Engineer: The target is an AsnC/Lrp ligand-binding domain protein from an unclassified Bathyarchaeota archaeon. Target sequence: MTVAYVLAKVEAGKDEEVLKEVKKISGVQYAVPTYGMFDLHVEASFDTMDELDQFVFEKIRRIHGIRETVTLVAFRGI
The binder is a nanobody. Starting design: QVQLVESGGGLAQAGGSLRLSCAASGRIDDSYVMAWFRQPPGKEREFVAAGLWIVGITYYADSVKGRFTISRDNAKNTVYLQMNSLKPEDTAVYYCAANRIDHEVRLDEADYWGQGTQVTVSS

Predicted complex (target, then binder):
Amino acid sequence: MTVAYVLAKVEAGKDEEVLKEVKKISGVQYAVPTYGMFDLHVEASFDTMDELDQFVFEKIRRIHGIRETVTLVAFRGI
Amino acid sequence: QVQLVESGGGLAQAGGSLRLSCAASGRIDDSYVMAWFRQPPGKEREFVAAGLWIVGITYYADSVKGRFTISRDNAKNTVYLQMNSLKPEDTAVYYCAANRIDHEVRLDEADYWGQGTQVTVSS
């Protein structure tokens, strides 16, 4: 199992729309608003690294209203 | 250039506590993710905890949540792992790791690793 922790900056006025869209993505365990340098914190987990890569590089970045992301990838060794 | 040196390992009884230290040579600031990994005997190295200090968020493996705490002391350029309620399953070599924050950080492919400190927990 692999885990991605995503911190995102969101366009003003788009917080609710982005949160709604993020929660639809398969593998998302939770998504919550944050304060400070980032607006959104997402935790997602996947069975394979390919699924995690699609989440990080394709699915999350394509959501309208997401401006910048920092992604931490963590996994248990197999 | 960063060098990481772990210390504070040793022998503990089940239910006991230890605090590991990771001293960094060279500048470690909020632009780094600091993490702890461990390698149990005969097993692959596994994630334990990480601190993303720029936003004040910490992450823990499920197996250590509520028992272990990662923290840092900027004045000493040192990261700590407080390990409470130790179990024999926590026996491992513990490694400190550092990643410079970019758009993607793969914690197990860290830029810098320490040499490790042995923790042994007996029943």

Analyst: Binder residues are numbered straight along the chain, not by an antibody scheme. Every shift in binding discussed here is a computed prediction, not a measurement.

Engineer: What does the site look like?

Analyst: Its core is the target's strand from Thr69 to Gly77. In the starting model, the binder's CDR3 runs along it, with backbone hydrogen bonds from His103, Val105 and Leu107 to target Thr71 and Val73. CDR2 covers target Leu7, Met37, Phe38 and His41, while binder Tyr59 rests on Tyr5, His41 and Leu72. Most of this surface is nonpolar, but target Asp53 forms a salt bridge with binder Arg106.

Engineer: The first variant is Val33Ile plus Leu107Phe. Val33, in CDR1, touches target Leu72; Leu107, in CDR3, packs against Val73 and Ala74 besides its backbone pairing. Do larger side chains suit these spots?

Analyst: The pair is predicted to be deleterious, and the running best stays as it is. The model gives no reliable placement for either new side chain. Added bulk may crowd the interface, but the two substitutions can't be separated.

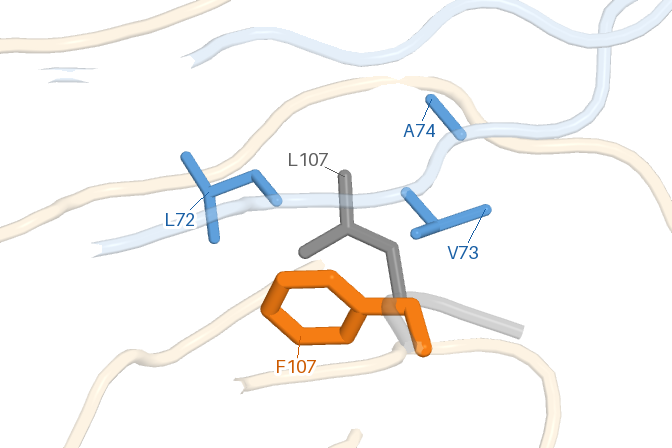
Close-up of Leu107Phe near target Leu72, Val73 and Ala74, with the old side chain gray, the new one orange and the target's residues blue. The close-ups each come from a single predicted structure, whose polar contacts are dashed; the discussion ignores those that don't recur across predictions.

Engineer: Next is Val55Phe alone. Val55 sits in CDR2 against target Leu7 and Phe38. What does an aromatic ring do there?

Analyst: This substitution is predicted to be deleterious, so Val55 remains. The new ring has no dependable position in the model. A likely reason is size: phenylalanine is much larger than valine, and this version of the interface may not make room for it.

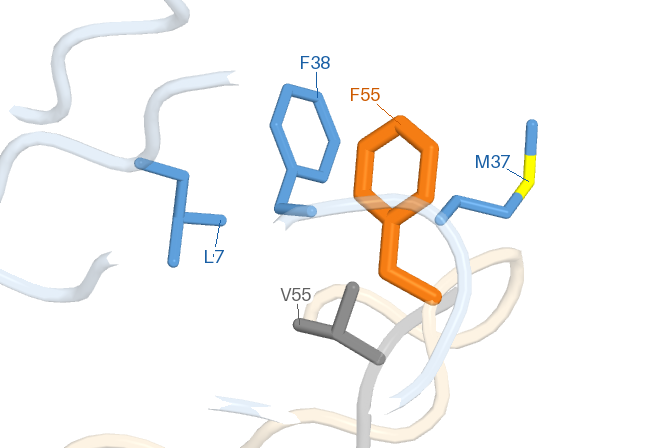
Close-up of Val55Phe near target Leu7, Met37 and Phe38.

Engineer: Asn99Leu is at the start of CDR3, where Asn99 has no steady contact with the target. Does a greasy side chain help?

Analyst: It is predicted to be deleterious, and Asn99 stays. Leu99 isn't confidently placed either. With no contact to lose, the interface doesn't explain the result; perhaps a polar residue simply suits this position better.

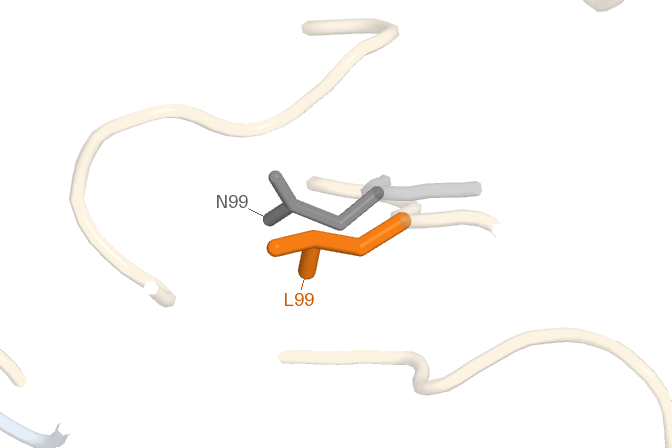
Close-up of Asn99Leu, with no target residue close enough to be drawn.

Engineer: Asp108Asn, late in CDR3, swaps a charged side chain for a neutral one of similar size. Asp108 packs against target Phe75. How does it fare?

Analyst: The variant is predicted to be beneficial, so Asn108 joins the running best. Asn108 touches Ala74 as well as Phe75, and its side chain hydrogen-bonds to the backbone of Phe75. Elsewhere, binder Glu46 gains a salt bridge with target Arg76, and Arg106 now reaches Phe75. Losing a negative charge beside nonpolar neighbors probably helps.

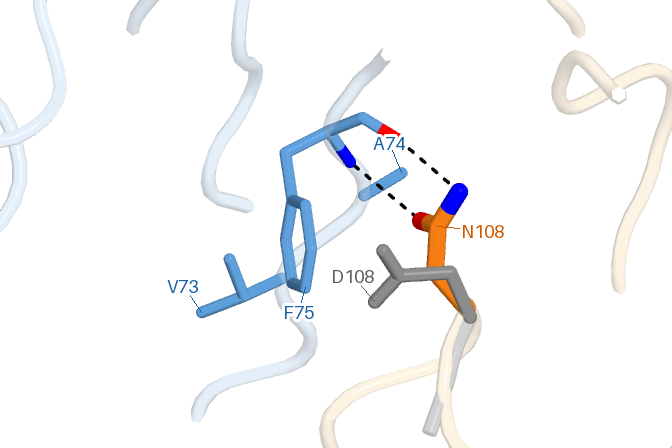
Close-up of Asp108Asn near target Val73, Ala74 and Phe75.

Engineer: Now Tyr59Lys plus Leu107Phe. Tyr59, in CDR2, packs on target Tyr5, His41 and Leu72 and hydrogen-bonds to His41. Leu107 packs on Val73 and pairs with its backbone. What happens?

Analyst: Together they are predicted to be strongly deleterious, and both old residues stay. Neither replacement has a trustworthy pose. Lysine gives up the aromatic ring that covers this patch, a plausible cost, though Phe107 may share the blame.

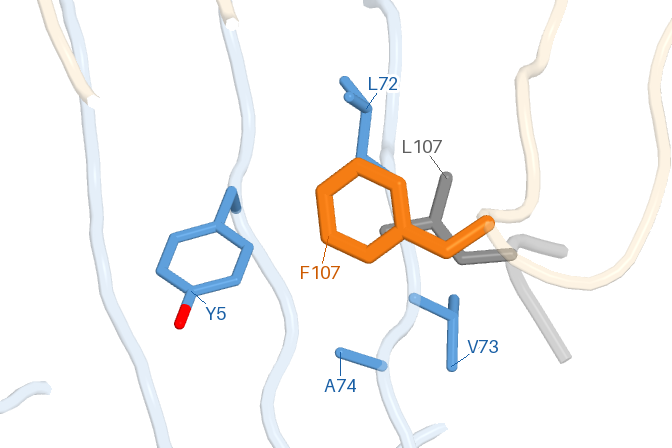
Close-up of Leu107Phe near target Tyr5, Leu72, Val73 and Ala74.

Engineer: The next variant is Ile101Phe plus Asn108Gln, both in CDR3. Ile101 only grazes target Val70, while Asn108 contacts Ala74 and Phe75 and holds the backbone of Phe75. Is there space for longer side chains?

Analyst: The pair is predicted to be deleterious, so Ile101 and Asn108 are kept. The model can't settle either new side chain. Both are larger than what they replace, which may disturb a close fit, but which one matters more is unknown.

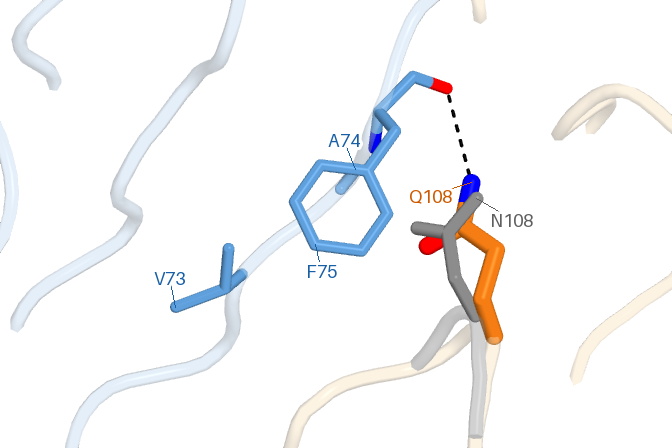
Close-up of Asn108Gln near target Val73, Ala74 and Phe75.

Engineer: Arg106Gly removes a whole side chain from CDR3. Arg106 makes the salt bridge with target Asp53 and also packs on Phe75. How much depends on it?

Analyst: A great deal, by this model: the substitution is predicted to be strongly deleterious, and Arg106 stays. The variant has no confident pose. Glycine can't replace the positive charge facing Asp53, which is the likeliest reason.

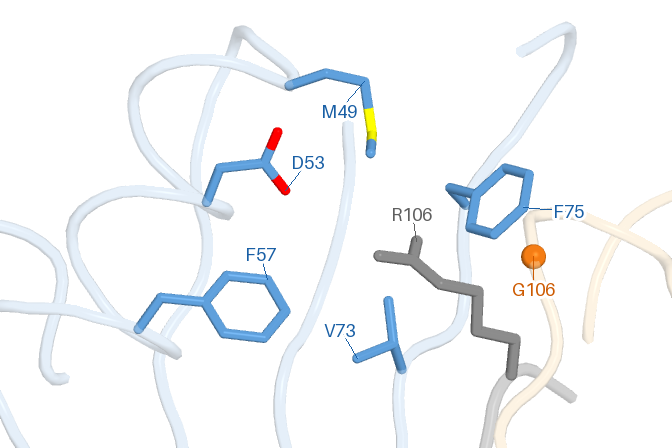
Close-up of Arg106Gly, laid onto the earlier design's pose, near target Met49, Asp53, Phe57, Val73 and Phe75.

Engineer: Glu104Lys reverses a charge in CDR3. Glu104 packs on target Phe57 and Val73, and in the starting model it lies near the like-charged Asp53. Does a positive charge fit better?

Analyst: No, it is predicted to be strongly deleterious, and Glu104 remains. Lys104 has no clear placement. Attraction to Asp53 might have been expected, yet a charged lysine may be a poor match for the nonpolar Phe57 and Val73.

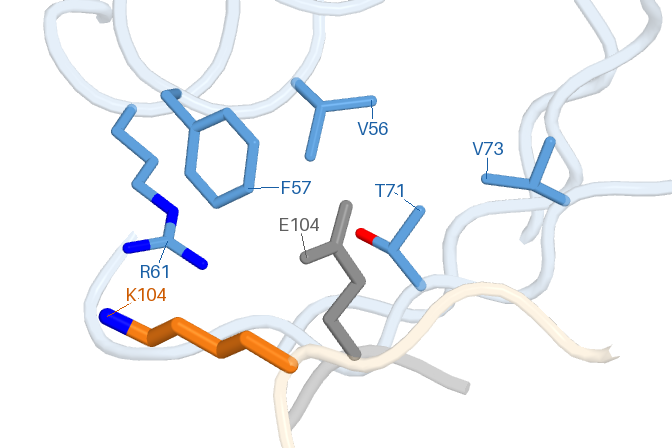
Close-up of Glu104Lys near target Val56, Phe57, Arg61, Thr71 and Val73.

Engineer: Ile54Leu plus Asp102Glu makes two conservative changes. Ile54, in CDR2, packs on target Met37; Asp102, in CDR3, lies at the fringe of Val70. Does so little matter?

Analyst: The pair is predicted to be beneficial, and Leu54 and Glu102 are carried forward. Each keeps its predecessor's contact, while the Glu46 salt bridge with Arg76 and Arg106's packing on Phe75 disappear. The contacts don't account for the gain, and it can't be assigned to either substitution.

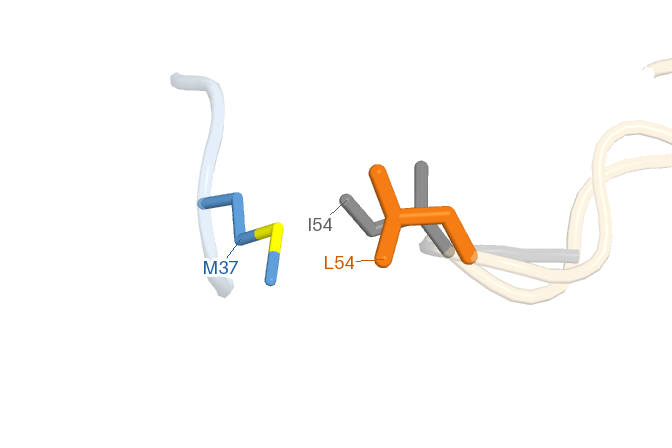
Close-up of Ile54Leu near target Met37.

Engineer: Val55Phe returns, now joined by Glu104Leu. Val55 packs on target Met37 and Phe38, and Glu104 on Phe57. How does the combination do?

Analyst: It is predicted to be beneficial, so Phe55 and Leu104 enter the running best. Phe55 keeps both contacts and adds Val70; Leu104 touches Phe57, Thr71 and Val73. Leu52 also gains Leu72, while Leu54 loses Met37. An uncharged, nonpolar side chain at 104 probably suits Phe57 and Val73 better. Still, the two arrive together, and Phe55 is unfavorable alone in the earlier background, so its own contribution is unclear.

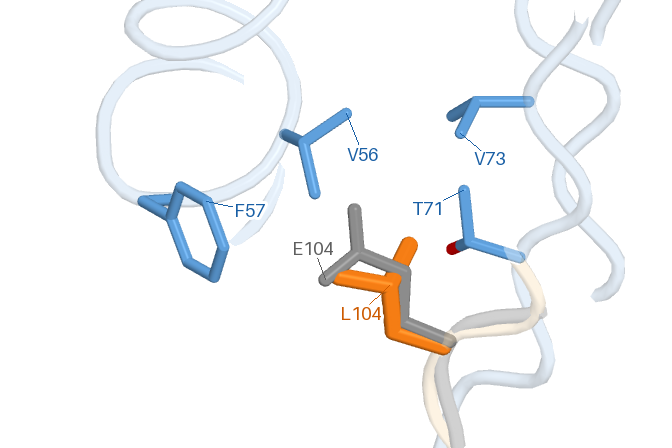
Close-up of Glu104Leu near target Val56, Phe57, Thr71 and Val73.

Engineer: Back to position 99 with Asn99Ser, a small polar swap. Asn99 still has no steady target contact. Does this register at all?

Analyst: It does: the substitution is predicted to be beneficial, and Ser99 is carried forward. Ser99 makes no steady contact either. Elsewhere, framework Glu44 gains Phe75, while Val33 loses Leu72 and Asn108 loses Ala74. These shifts don't explain the gain. An indirect effect on the CDR3 loop is possible, but unproven.

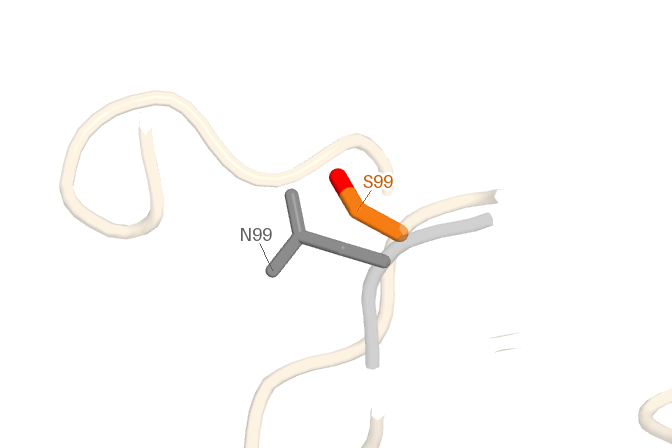
Close-up of Asn99Ser, with no target residue close enough to be drawn.

Engineer: Tyr59Asp plus Ile101Asp puts two acids into the binder. Tyr59 covers target Tyr5, His41 and Leu72; Ile101 brushes Val70. What is the effect?

Analyst: The pair is predicted to be strongly deleterious, and Tyr59 and Ile101 stay. No reliable pose emerges for either aspartate. Small charged groups are likely poor substitutes for nonpolar surface here, though the damage can't be divided between them.

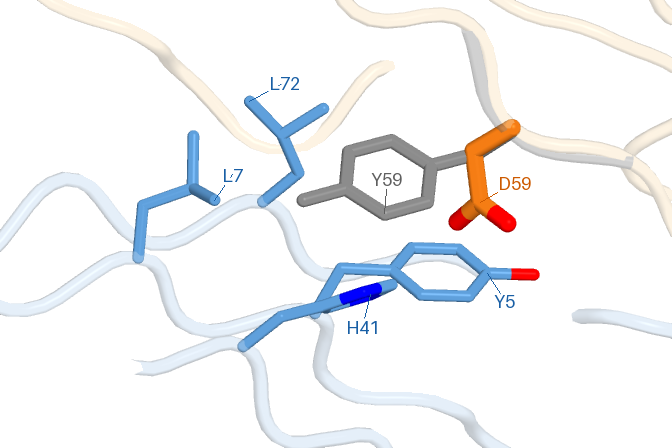
Close-up of Tyr59Asp, laid onto the earlier design's pose, near target Tyr5, Leu7, His41 and Leu72.

Engineer: Leu107Val tests a slightly smaller nonpolar side chain. Leu107 packs on target Leu72 and Ala74, with its backbone paired to Val73. Is valine close enough?

Analyst: It is predicted to be strongly deleterious, so Leu107 stays. Val107 keeps Leu72 and the backbone pairing but loses Ala74. Leu52 also loses Leu72, and Arg106 loses Val73. The shorter side chain probably fills the space less well.

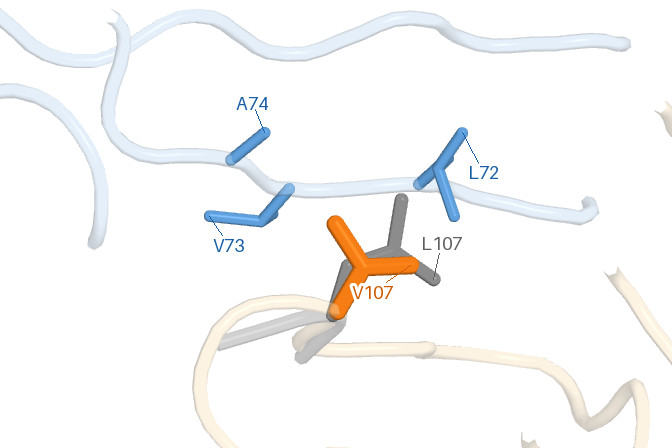
Close-up of Leu107Val near target Leu72, Val73 and Ala74.

Engineer: Tyr59Phe plus Val105Leu is gentler. Tyr59 packs on target Tyr5, His41 and Leu72; Val105 packs on Leu72 and pairs its backbone with Thr71 and Val73. Does the interface tolerate it?

Analyst: The pair is predicted to be deleterious, and neither is adopted. Phe59 keeps all three contacts and adds Leu7, while Leu105 matches Val105. The contacts therefore don't explain the loss. The missing tyrosine hydroxyl may matter, but so may the larger residue at 105.

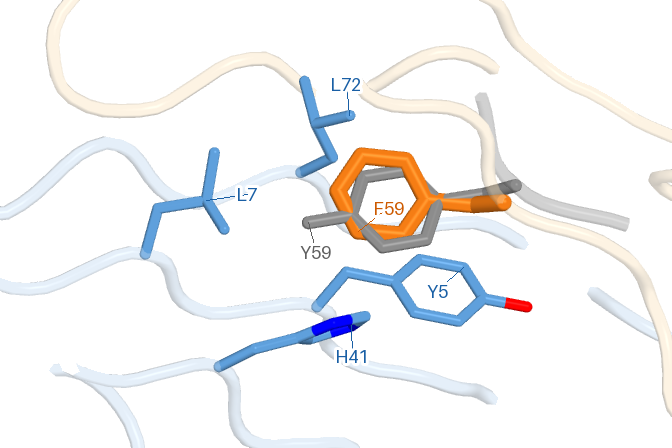
Close-up of Tyr59Phe near target Tyr5, Leu7, His41 and Leu72.

Engineer: Leu107Asp puts a charge where Leu107 packs on target Leu72 and Ala74 and pairs with Val73. What does the model say?

Analyst: The substitution is predicted to be strongly deleterious, and Leu107 is kept. Asp107 has no convincing pose. A negative charge is probably a bad match for these nonpolar neighbors.

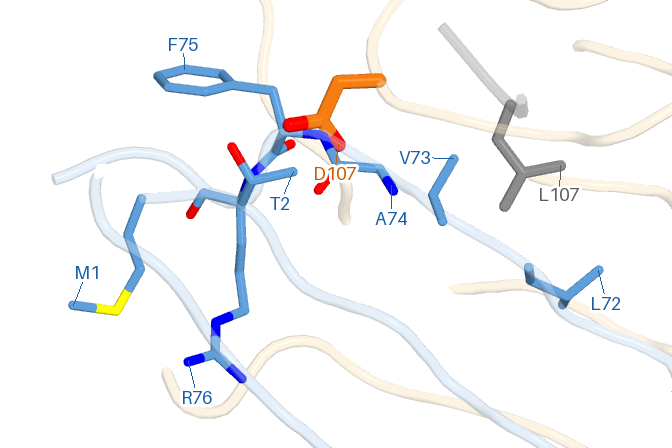
Close-up of Leu107Asp, laid onto the earlier design's pose, near target residues including Leu72, Val73, Ala74 and Phe75.

Engineer: Phe55Val plus Leu104Tyr restores the original residue at 55 and puts a ring at 104. Phe55 packs on target Met37 and Phe38; Leu104 on Phe57, Thr71 and Val73. Which way does it go?

Analyst: It is predicted to be deleterious, so Phe55 and Leu104 stay. Val55 keeps both contacts, and Tyr104 adds Val56. Leu54 regains Met37 and Asn108 regains Ala74, but Leu52 loses Leu72. More contacts don't bring a better prediction here, and the cause remains open.

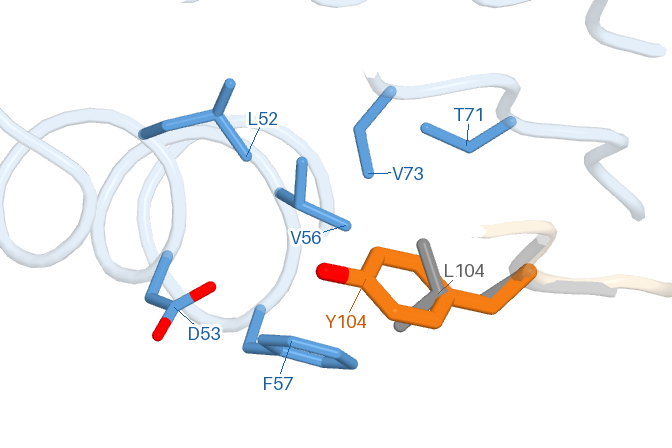
Close-up of Leu104Tyr near target Leu52, Asp53, Val56, Phe57, Thr71 and Val73.

Engineer: Which design stands at the end?

Analyst: The one carrying Ile54Leu, Val55Phe, Asn99Ser, Asp102Glu, Glu104Leu and Asp108Asn, together predicted to be strongly beneficial relative to the start. Final design: QVQLVESGGGLAQAGGSLRLSCAASGRIDDSYVMAWFRQPPGKEREFVAAGLWLFGITYYADSVKGRFTISRDNAKNTVYLQMNSLKPEDTAVYYCAASRIEHLVRLNEADYWGQGTQVTVSS

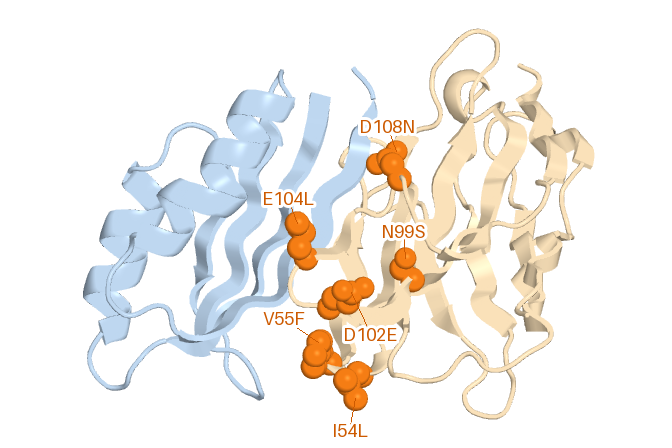
The whole final complex, target pale blue and binder pale orange, with side chains that differ from the start shown as orange spheres.

Engineer: What does this target want from a binder?

Analyst: The predictions favor a CDR3 that pairs its backbone with the target's Thr71 and Val73 and presents mostly nonpolar side chains. Position 107 is the most demanding: leucine is preferred, valine and aspartate are each strongly unfavorable alone, and phenylalanine appears only in losing pairs. At 106, arginine opposite Asp53 looks important, although only glycine is tested against it. At 108, neutral asparagine is favored over aspartate, with glutamine doubtful because it arrives with another change.

Engineer: And the remaining positions?

Analyst: At 104, lysine is to be avoided and leucine looks suitable, though its gain is shared with Phe55. Phenylalanine at 55 seems to depend on its surroundings. Tyrosine at 59 is the safest choice over Tyr5, His41 and Leu72, since lysine, aspartate and phenylalanine all fall short, each alongside a second substitution. Position 99 favors serine over asparagine and disfavors leucine, without touching the target. Above all, the predictions advise against placing charge on the nonpolar strand surface, and against trusting a contact tally alone.